Client: What are the two sequences?

Consultant: The target is a DUF3658 domain-containing protein from Pseudomonadota: MDEDELPDPDPTPEQMRAFQALSPADIAEMDRRLLSHASTRFRKVAYVVGMSMMEKDDRFKGIFDIFFARRVAELVKAGRLESQGDLRRMRYSEVRLPEK

The starting design is an 84-residue minibinder: SWRLNPNYDKDKLRAAVNEAARRLREEYPGYPQAELDSITPKNADFDFDQVEVNGVPTLEITVEAELGSDVVESKTQVPISELQ

Modelled complex:
């Protein structure tokens, strides 16, 4: 019960090192994948993250879901996604592409 | 704490998600076939939770879909050992 009320856990130092080794092109590809799985209807952040991680390549091997979730928050901050719910909790937040 | 580990076998994970969607369709057989056929990983919503079932580390996949005016869900549990 109490676990469902807490933010998603922060990355460990080892997980952070893997993410920090990514290039700017890798970050752009993470964002592209996340946007490609969103639509104009609200979808769970966990869904968009999961679909991005399940793409058929090894580009983001070792990159945990929290990093994709953090990119979602950046995309919302940038106005490229709209959100509802608590973005610190990917099972309890949703995003959609902005309507025209 | 981590719901989706990047080191899981992606083919096995995709198969598990497909199976979860299939189980949802079986749990709600009284709907028009066209609506049931629209329940796919692409068109449904889902999430993941890591749980312990009888001492076994397990991935719980929740699939949620709309069938007519209803919102339905199903949970499928897969031992994490099967995803490696």
């Amino acid at each position: 019960m109490d676990e469902d009320e807490l933010p998603d856990p922060d990355p460990t130092p080892e997980q952070m090192r893997a993410f920090q080794a990514l290039s700017p092109a890798d970050i752009a590809e993470m964002d592209r994948r996340l946007l490609s799985h969103a639509s104009t209807r609200f979808r769970k952040v966990a869904y968009v993250v999961g679909m991005s991680m399940m793409e058929k390549d090894d580009r983001f091997k070792g990159i945990f879901d929290i990093f994709f979730a953090r990119r979602v928050a950046e995309l919302v901050k940038a106005g490229r996604l709209e959100s509802q719910g608590d973005l610190r909790r990917m099972r309890y937040s949703e995003v959609r592409l902005p309507e025209k | 704490s981590w719901r989706l580990n990047p080191n899981y076998d992606k083919d096995k994970l995709r198969a598990a998600v497909n199976e979860a969607a299939r189980r949802l369709r079986e749990e709600y057989p009284g709907y028009p076939q066209a609506e049931l056929d629209s329940i796919t990983p692409k068109n449904a919503d889902f999430d993941f939770d890591q749980v312990e079932v009888n001492g076994v580390p397990t991935l719980e996949i929740t699939v949620e879909a709309e069938l007519g005016s209803d919102v339905v869900e199903s949970k499928t549990q897969v031992p994490i050992s099967e995803l490696q």

Client: Where do they meet?

Consultant: All structures and binding outcomes here are computed, not measured. The binder's opening loop lies along target Gly62 to Ile66, and its first helix meets target Met54. A later loop and the first strand run past target Arg41 to Tyr47 and reach Arg91.

Client: Is the binder's Ala44→Leu candidate worse at binding than the starting design?

Consultant: No, it is predicted to be better, and it becomes the reference, the best design so far. Either residue at this loop position makes a backbone hydrogen bond to target Arg43. Binder Trp2 also shifts from target Phe64 toward Ala46, Met90 and Arg91. Leucine adds no contact itself, so it may help by steadying the binder's loop.

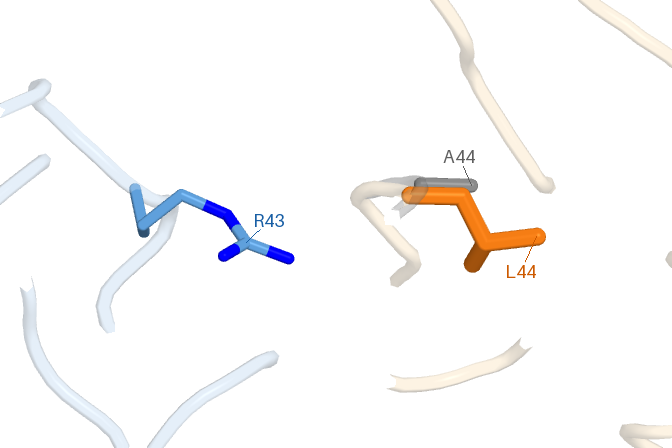
Ala44→Leu beside target Arg43, with the old side chain gray, the new one orange and target residues blue. Dashes in these pictures mark polar contacts in a single prediction; the text counts only contacts that most of the models share.

Client: Does Pro6→Gln make the binder stick better?

Consultant: No, predicted binding is much worse, so the reference stands. In the opening loop, proline nestles against target Met53, Gly62, Ile63 and Phe64, whereas glutamine holds no lasting contact. A flexible polar chain probably suits this largely nonpolar patch less than a compact, rigid ring.

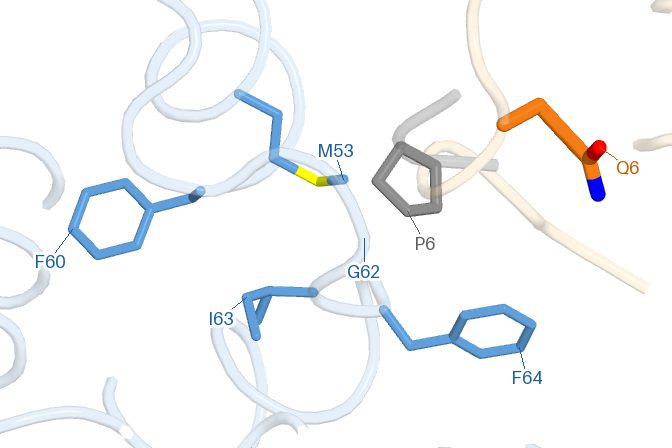
Pro6→Gln with target Met53, Gly62, Ile63 and Phe64.

Client: Which way does Trp2→Phe shift affinity?

Consultant: Neither way; predicted affinity is about unchanged, and the reference keeps tryptophan. Both rings rest against target Ala46, Asp65, Met90 and Arg91. Phenylalanine gives up a hydrogen bond to Asp65, and binder Pro41 loses its backbone bond to target Tyr47. Aromatic packing seems to be enough at position 2.

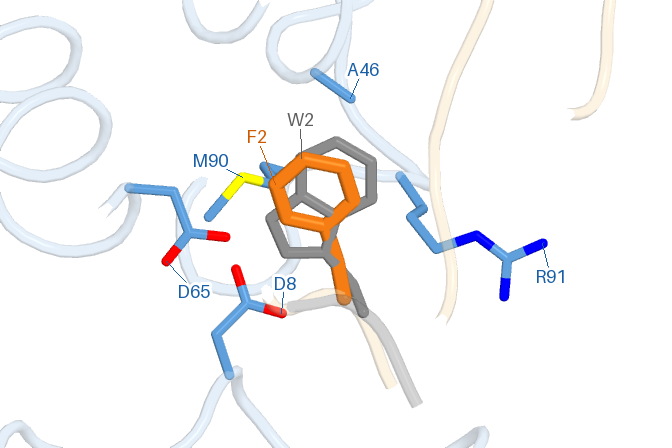
Trp2→Phe with target Ala46, Asp65, Met90 and Arg91.

Client: How does Arg3→Ala/Asp45→Phe/Glu66→Arg compare: better, worse or equivalent?

Consultant: Far worse by prediction, and it is dropped. In the reference, binder Arg3 bonds to target Gln15 and forms a salt bridge with Asp65. Binder Asp45, on the first strand, hydrogen-bonds to the backbone of target Lys44, while binder Glu66 has no stable contact. The candidate cannot be placed reliably on the target. Losing those polar links could explain that, but no single replacement can be blamed.

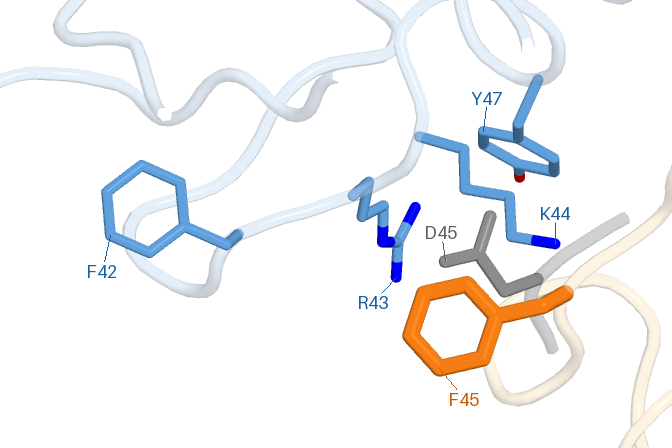
Asp45→Phe with target Phe42, Arg43, Lys44 and Tyr47.

Client: Is Pro41→Met deleterious to binding?

Consultant: No, it is predicted to be advantageous, and it joins Leu44 in the reference. This loop position keeps its backbone hydrogen bond to target Tyr47, and methionine adds packing against target Met51. Its long, flexible, nonpolar chain plausibly reaches a surface that proline cannot.

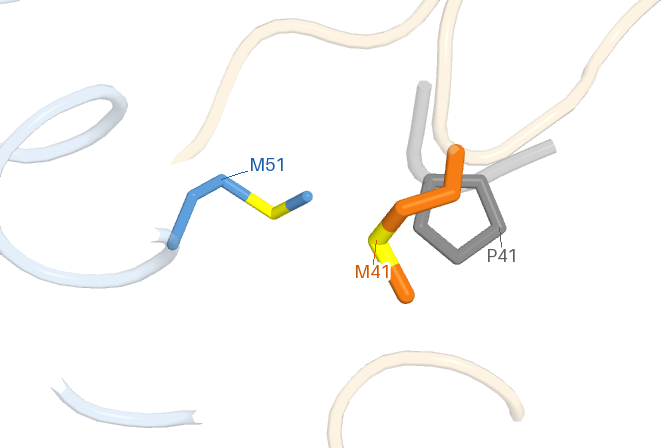
Pro41→Met beside target Met51.

Client: Does Asn5→Asp/Leu24→Ala/Lys75→Phe bind worse than the reference?

Consultant: Yes, much worse in the prediction, so none is kept. Binder position 5 still touches target Phe64, but now carries a charge. Position 24, in the first helix, has no steady hold on the target either way, and phenylalanine at 75 removes a positive charge near target Arg91. The contacts offer no clear explanation; a charge beside Phe64 or weaker packing inside the binder might contribute.

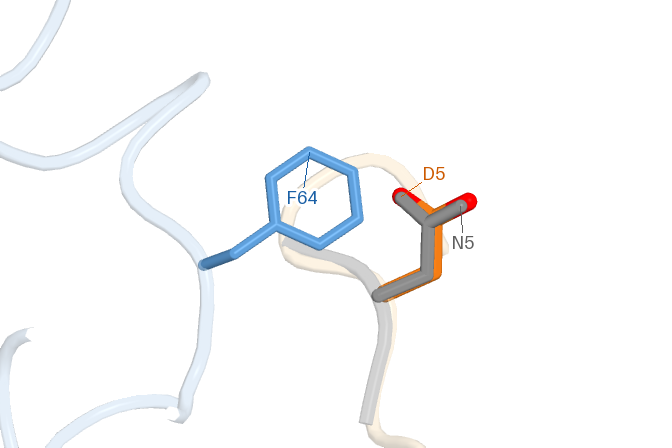
Asn5→Asp beside target Phe64.

Client: Would Met41→Glu/Phe46→Thr/Asp47→Met improve the grip?

Consultant: No, modelled binding falls sharply, and the reference stays. Binder Met41 and Phe46 normally cover target Met51, with Phe46 also touching Tyr47 and Met54. Binder Asp47 forms salt bridges with target Lys44 and Arg91. The candidate has no trustworthy bound position. It puts polar groups at a greasy patch and removes an acid between two bases, though these effects cannot be separated.

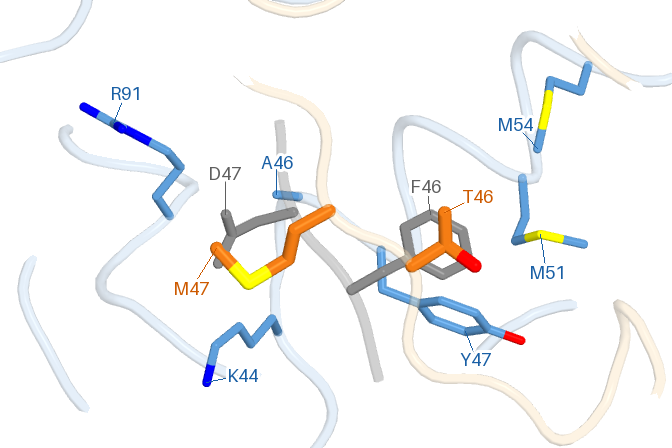
Phe46→Thr and Asp47→Met with target Lys44, Tyr47, Met51, Met54 and Arg91.

Client: In which direction does Met41→Val move affinity?

Consultant: Downward, by prediction, so methionine remains. Valine keeps both the backbone bond to target Tyr47 and the contact with Met51, so the contacts alone do not explain the drop. Its short, branched chain may fit less snugly.

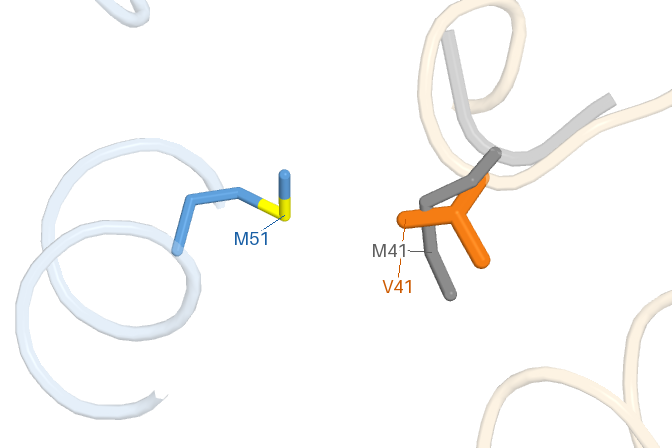
Met41→Val beside target Met51.

Client: Is Trp2→Phe/Lys42→Glu/Glu82→Ala a better, worse or equivalent binder?

Consultant: A better one, as modelled, and all three enter the reference. Phenylalanine keeps tryptophan's packing partners. At loop position 42, the backbone hydrogen bond moves from target Arg43 to Tyr47, while position 82 makes no regular contact before or after. Glutamate may suit this basic stretch of the target better than lysine. Trp2→Phe alone was neutral earlier, which hints at the other two, but neither is isolated.

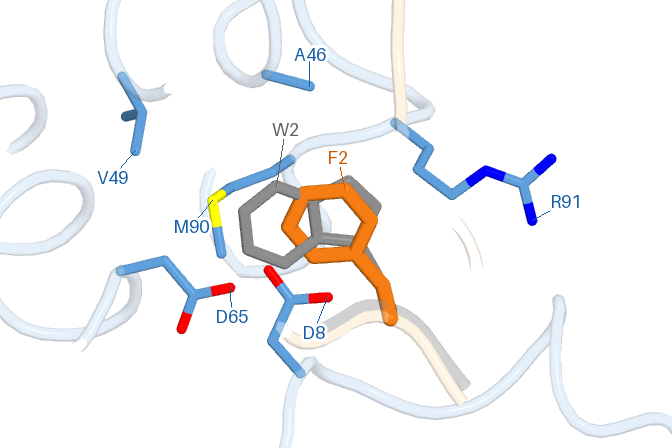
Trp2→Phe with target Ala46, Asp65, Met90 and Arg91.

Client: Does Leu44→Gln harm binding?

Consultant: Yes, it is predicted to, and leucine stays. The backbone bond to target Arg43 survives. Farther away, binder Arg3 gains a salt bridge with target Asp8, but binder Phe2 loses its packing against target Ala46, Met90 and Arg91. A polar residue at 44 may subtly change how the binder sits.

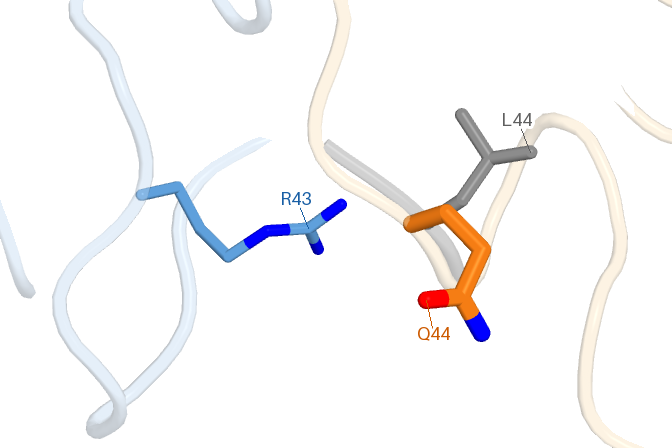
Leu44→Gln beside target Arg43.

Client: Is Asn7→Gly/Leu44→Ala/Gln50→Arg a weaker binder than the reference?

Consultant: Yes, it is expected to be weaker and is set aside. Binder Asn7 only grazes target Lys61 and Gly62, and glycine loses even that. Position 50 has no persistent contact either way, and Ala44 keeps the backbone bond to target Arg43. Losing leucine is a plausible cause, given the first candidate, though the other replacements may contribute.

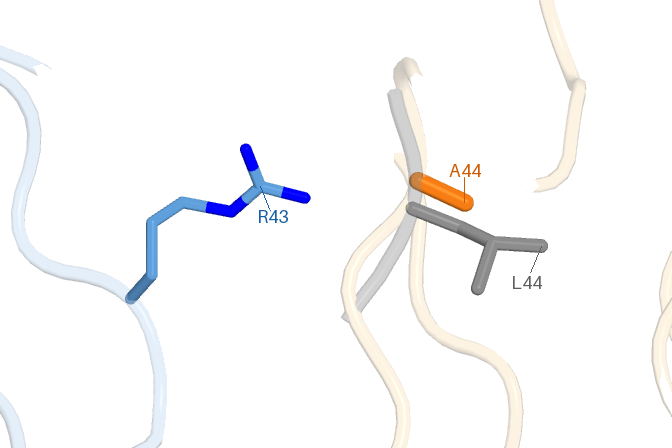
Leu44→Ala beside target Arg43.

Client: Does Ser1→Gly/Leu44→Ser/Asn54→Asp help the binder hold on?

Consultant: No, computed binding is worse, and the reference is unchanged. Gly1 gains a backbone hydrogen bond to target Glu3, Ser44 keeps the one to target Arg43, and binder position 54 still has no settled contact. Binder Asp11 also pairs with target Lys56. These added polar links apparently fail to offset a cost, perhaps the missing leucine.

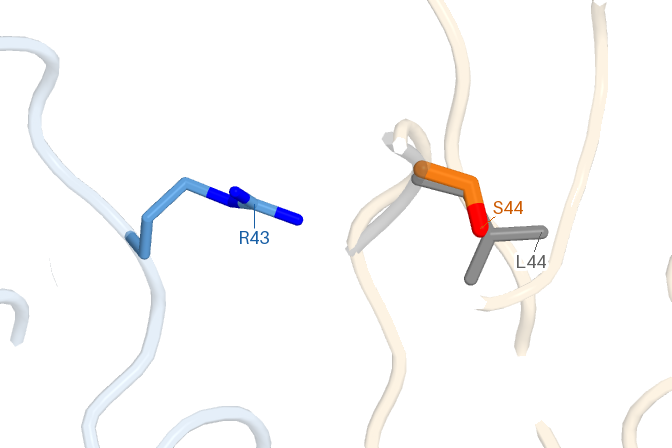
Leu44→Ser beside target Arg43.

Client: What does Leu44→Ala alone do to affinity?

Consultant: It lowers predicted affinity, so it is not adopted. The backbone bond to target Arg43 persists, while binder Leu4 loses its packing against target Asp65. This reversal isolates the position and shows that the predictions still favor leucine in the current reference.

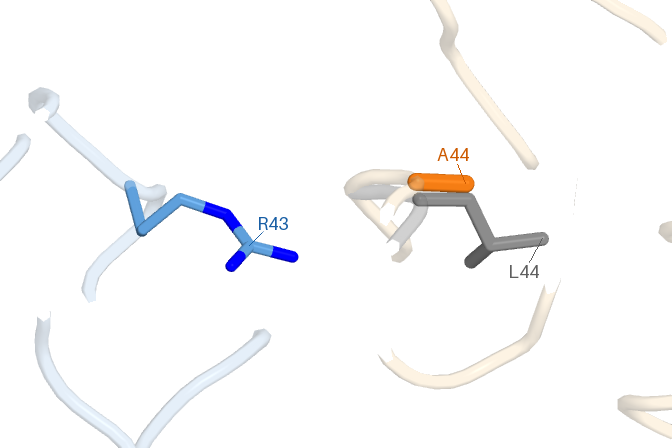
Leu44→Ala beside target Arg43.

Client: How do you rate Leu44→Thr: better, worse or equivalent?

Consultant: Worse, according to the prediction, and leucine is retained. The bond to target Arg43 is unchanged, and the contacts reveal no cause. Alanine is small, glutamine is polar and threonine is both, so I infer that this loop benefits from nonpolar bulk.

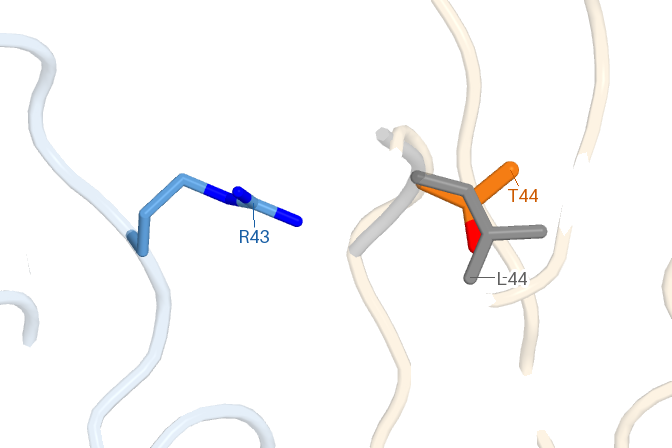
Leu44→Thr beside target Arg43.

Client: Is Asn5→Val/Lys10→Gln/Leu44→Ala detrimental?

Consultant: Yes, the predicted loss is large, and none carries forward. Valine loses asparagine's contact with target Phe64. Binder Lys10, in the first helix, bonds to the backbones of target Met53, Glu55 and Asp57 and lies against Met54; glutamine keeps only the Met53 bond. Lysine's charged tip probably serves several backbone oxygens at once. Ala44 keeps its backbone bond and costs less alone, suggesting that one or both of the others add damage.

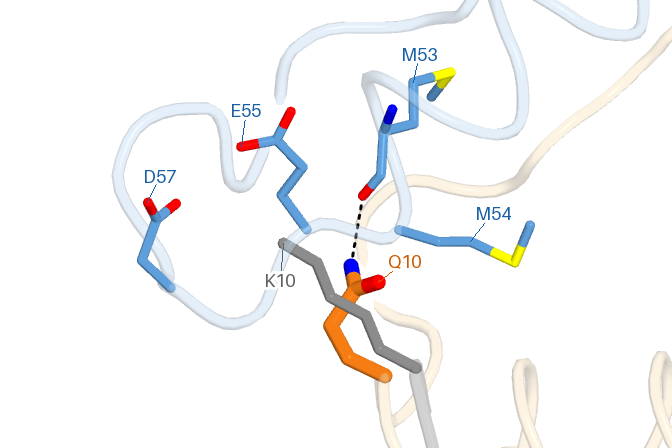
Lys10→Gln with target Met53, Met54, Glu55 and Asp57.

Client: Does Arg3→Tyr/Asp45→Trp/Glu66→Asp fall below the reference?

Consultant: Yes, far below in predicted binding, and it is discarded. No dependable bound arrangement emerges. In the reference, binder Arg3 now bonds to the backbone of target Pro9 and touches Phe64, Asp45 fits against target Arg43 and Lys44, and Glu66 has no firm contact. A bulky ring at 45 may crowd the strand, but both such candidates also alter positions 3 and 66.

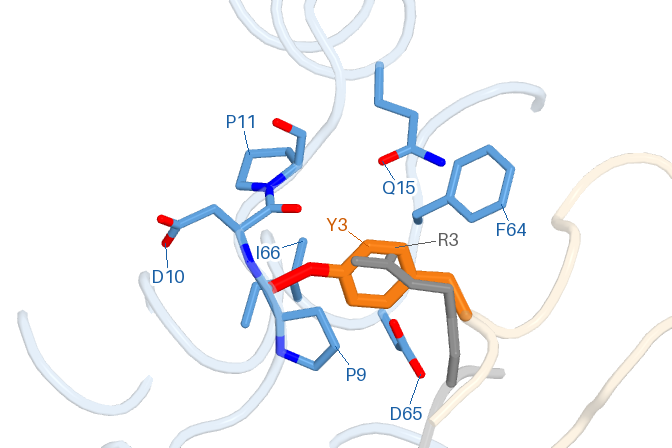
Arg3→Tyr with target Pro9, Gln15, Phe64 and Asp65.

Client: Does Pro6→Ala give tighter binding?

Consultant: No, modelled binding is much weaker, so proline stays. Alanine still touches target Gly62, Ile63 and Phe64 but misses Met53, and binder Lys10 loses its bond to the Met53 backbone. Since glutamine fares badly too, proline probably provides both a close fit and a stiff loop.

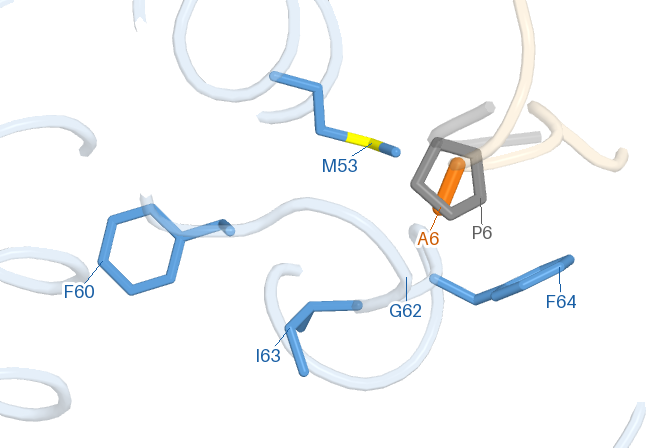
Pro6→Ala with target Met53, Gly62, Ile63 and Phe64.

Client: Where does Phe46→Ile take affinity?

Consultant: Steeply downward in the prediction, and the reference holds. From the first strand, phenylalanine spans target Tyr47, Met51 and Met54. Isoleucine packs against Tyr47 and forms a backbone bond with it, but loses both methionines. Being hydrophobic seems insufficient without the ring's reach and flat face.

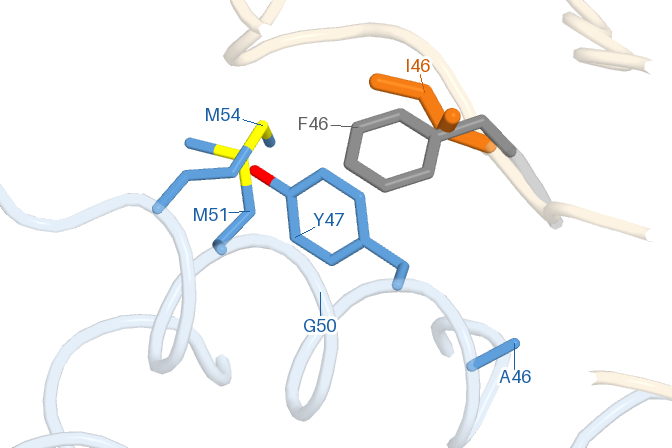
Phe46→Ile with target Tyr47, Met51 and Met54.

Client: Which design is best overall?

Consultant: The one carrying Trp2→Phe/Pro41→Met/Lys42→Glu/Ala44→Leu/Glu82→Ala. It is predicted to bind far better than the start, with a confidently modelled interface. Its sequence is: SFRLNPNYDKDKLRAAVNEAARRLREEYPGYPQAELDSITMENLDFDFDQVEVNGVPTLEITVEAELGSDVVESKTQVPISALQ

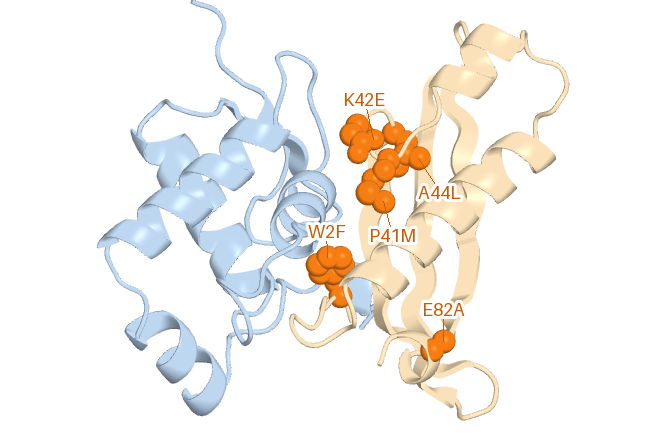
The final complex, with the target pale blue, the binder pale orange and side chains that differ from the start as orange spheres.

Client: What does this target want from a binder?

Consultant: The predictions favor nonpolar cover for its exposed methionines: binder Pro6 against target Met53 and the Gly62 to Phe64 loop, Phe46 across target Tyr47, Met51 and Met54, and a long, flexible Met41 against target Met51. They also favor leucine at binder position 44, apparently indirectly, and accept either phenylalanine or tryptophan at position 2.

Around that core, they support keeping binder Lys10 for the target's backbone oxygens and Asp47 for target Lys44 and Arg91, along with Arg3, Asn5, Glu42 and Asp45, although that evidence comes only from combined replacements. They argue against replacing Pro6, shortening the side chains at 41 or 46, putting small or polar residues at 44 and, less certainly, placing large rings at 45.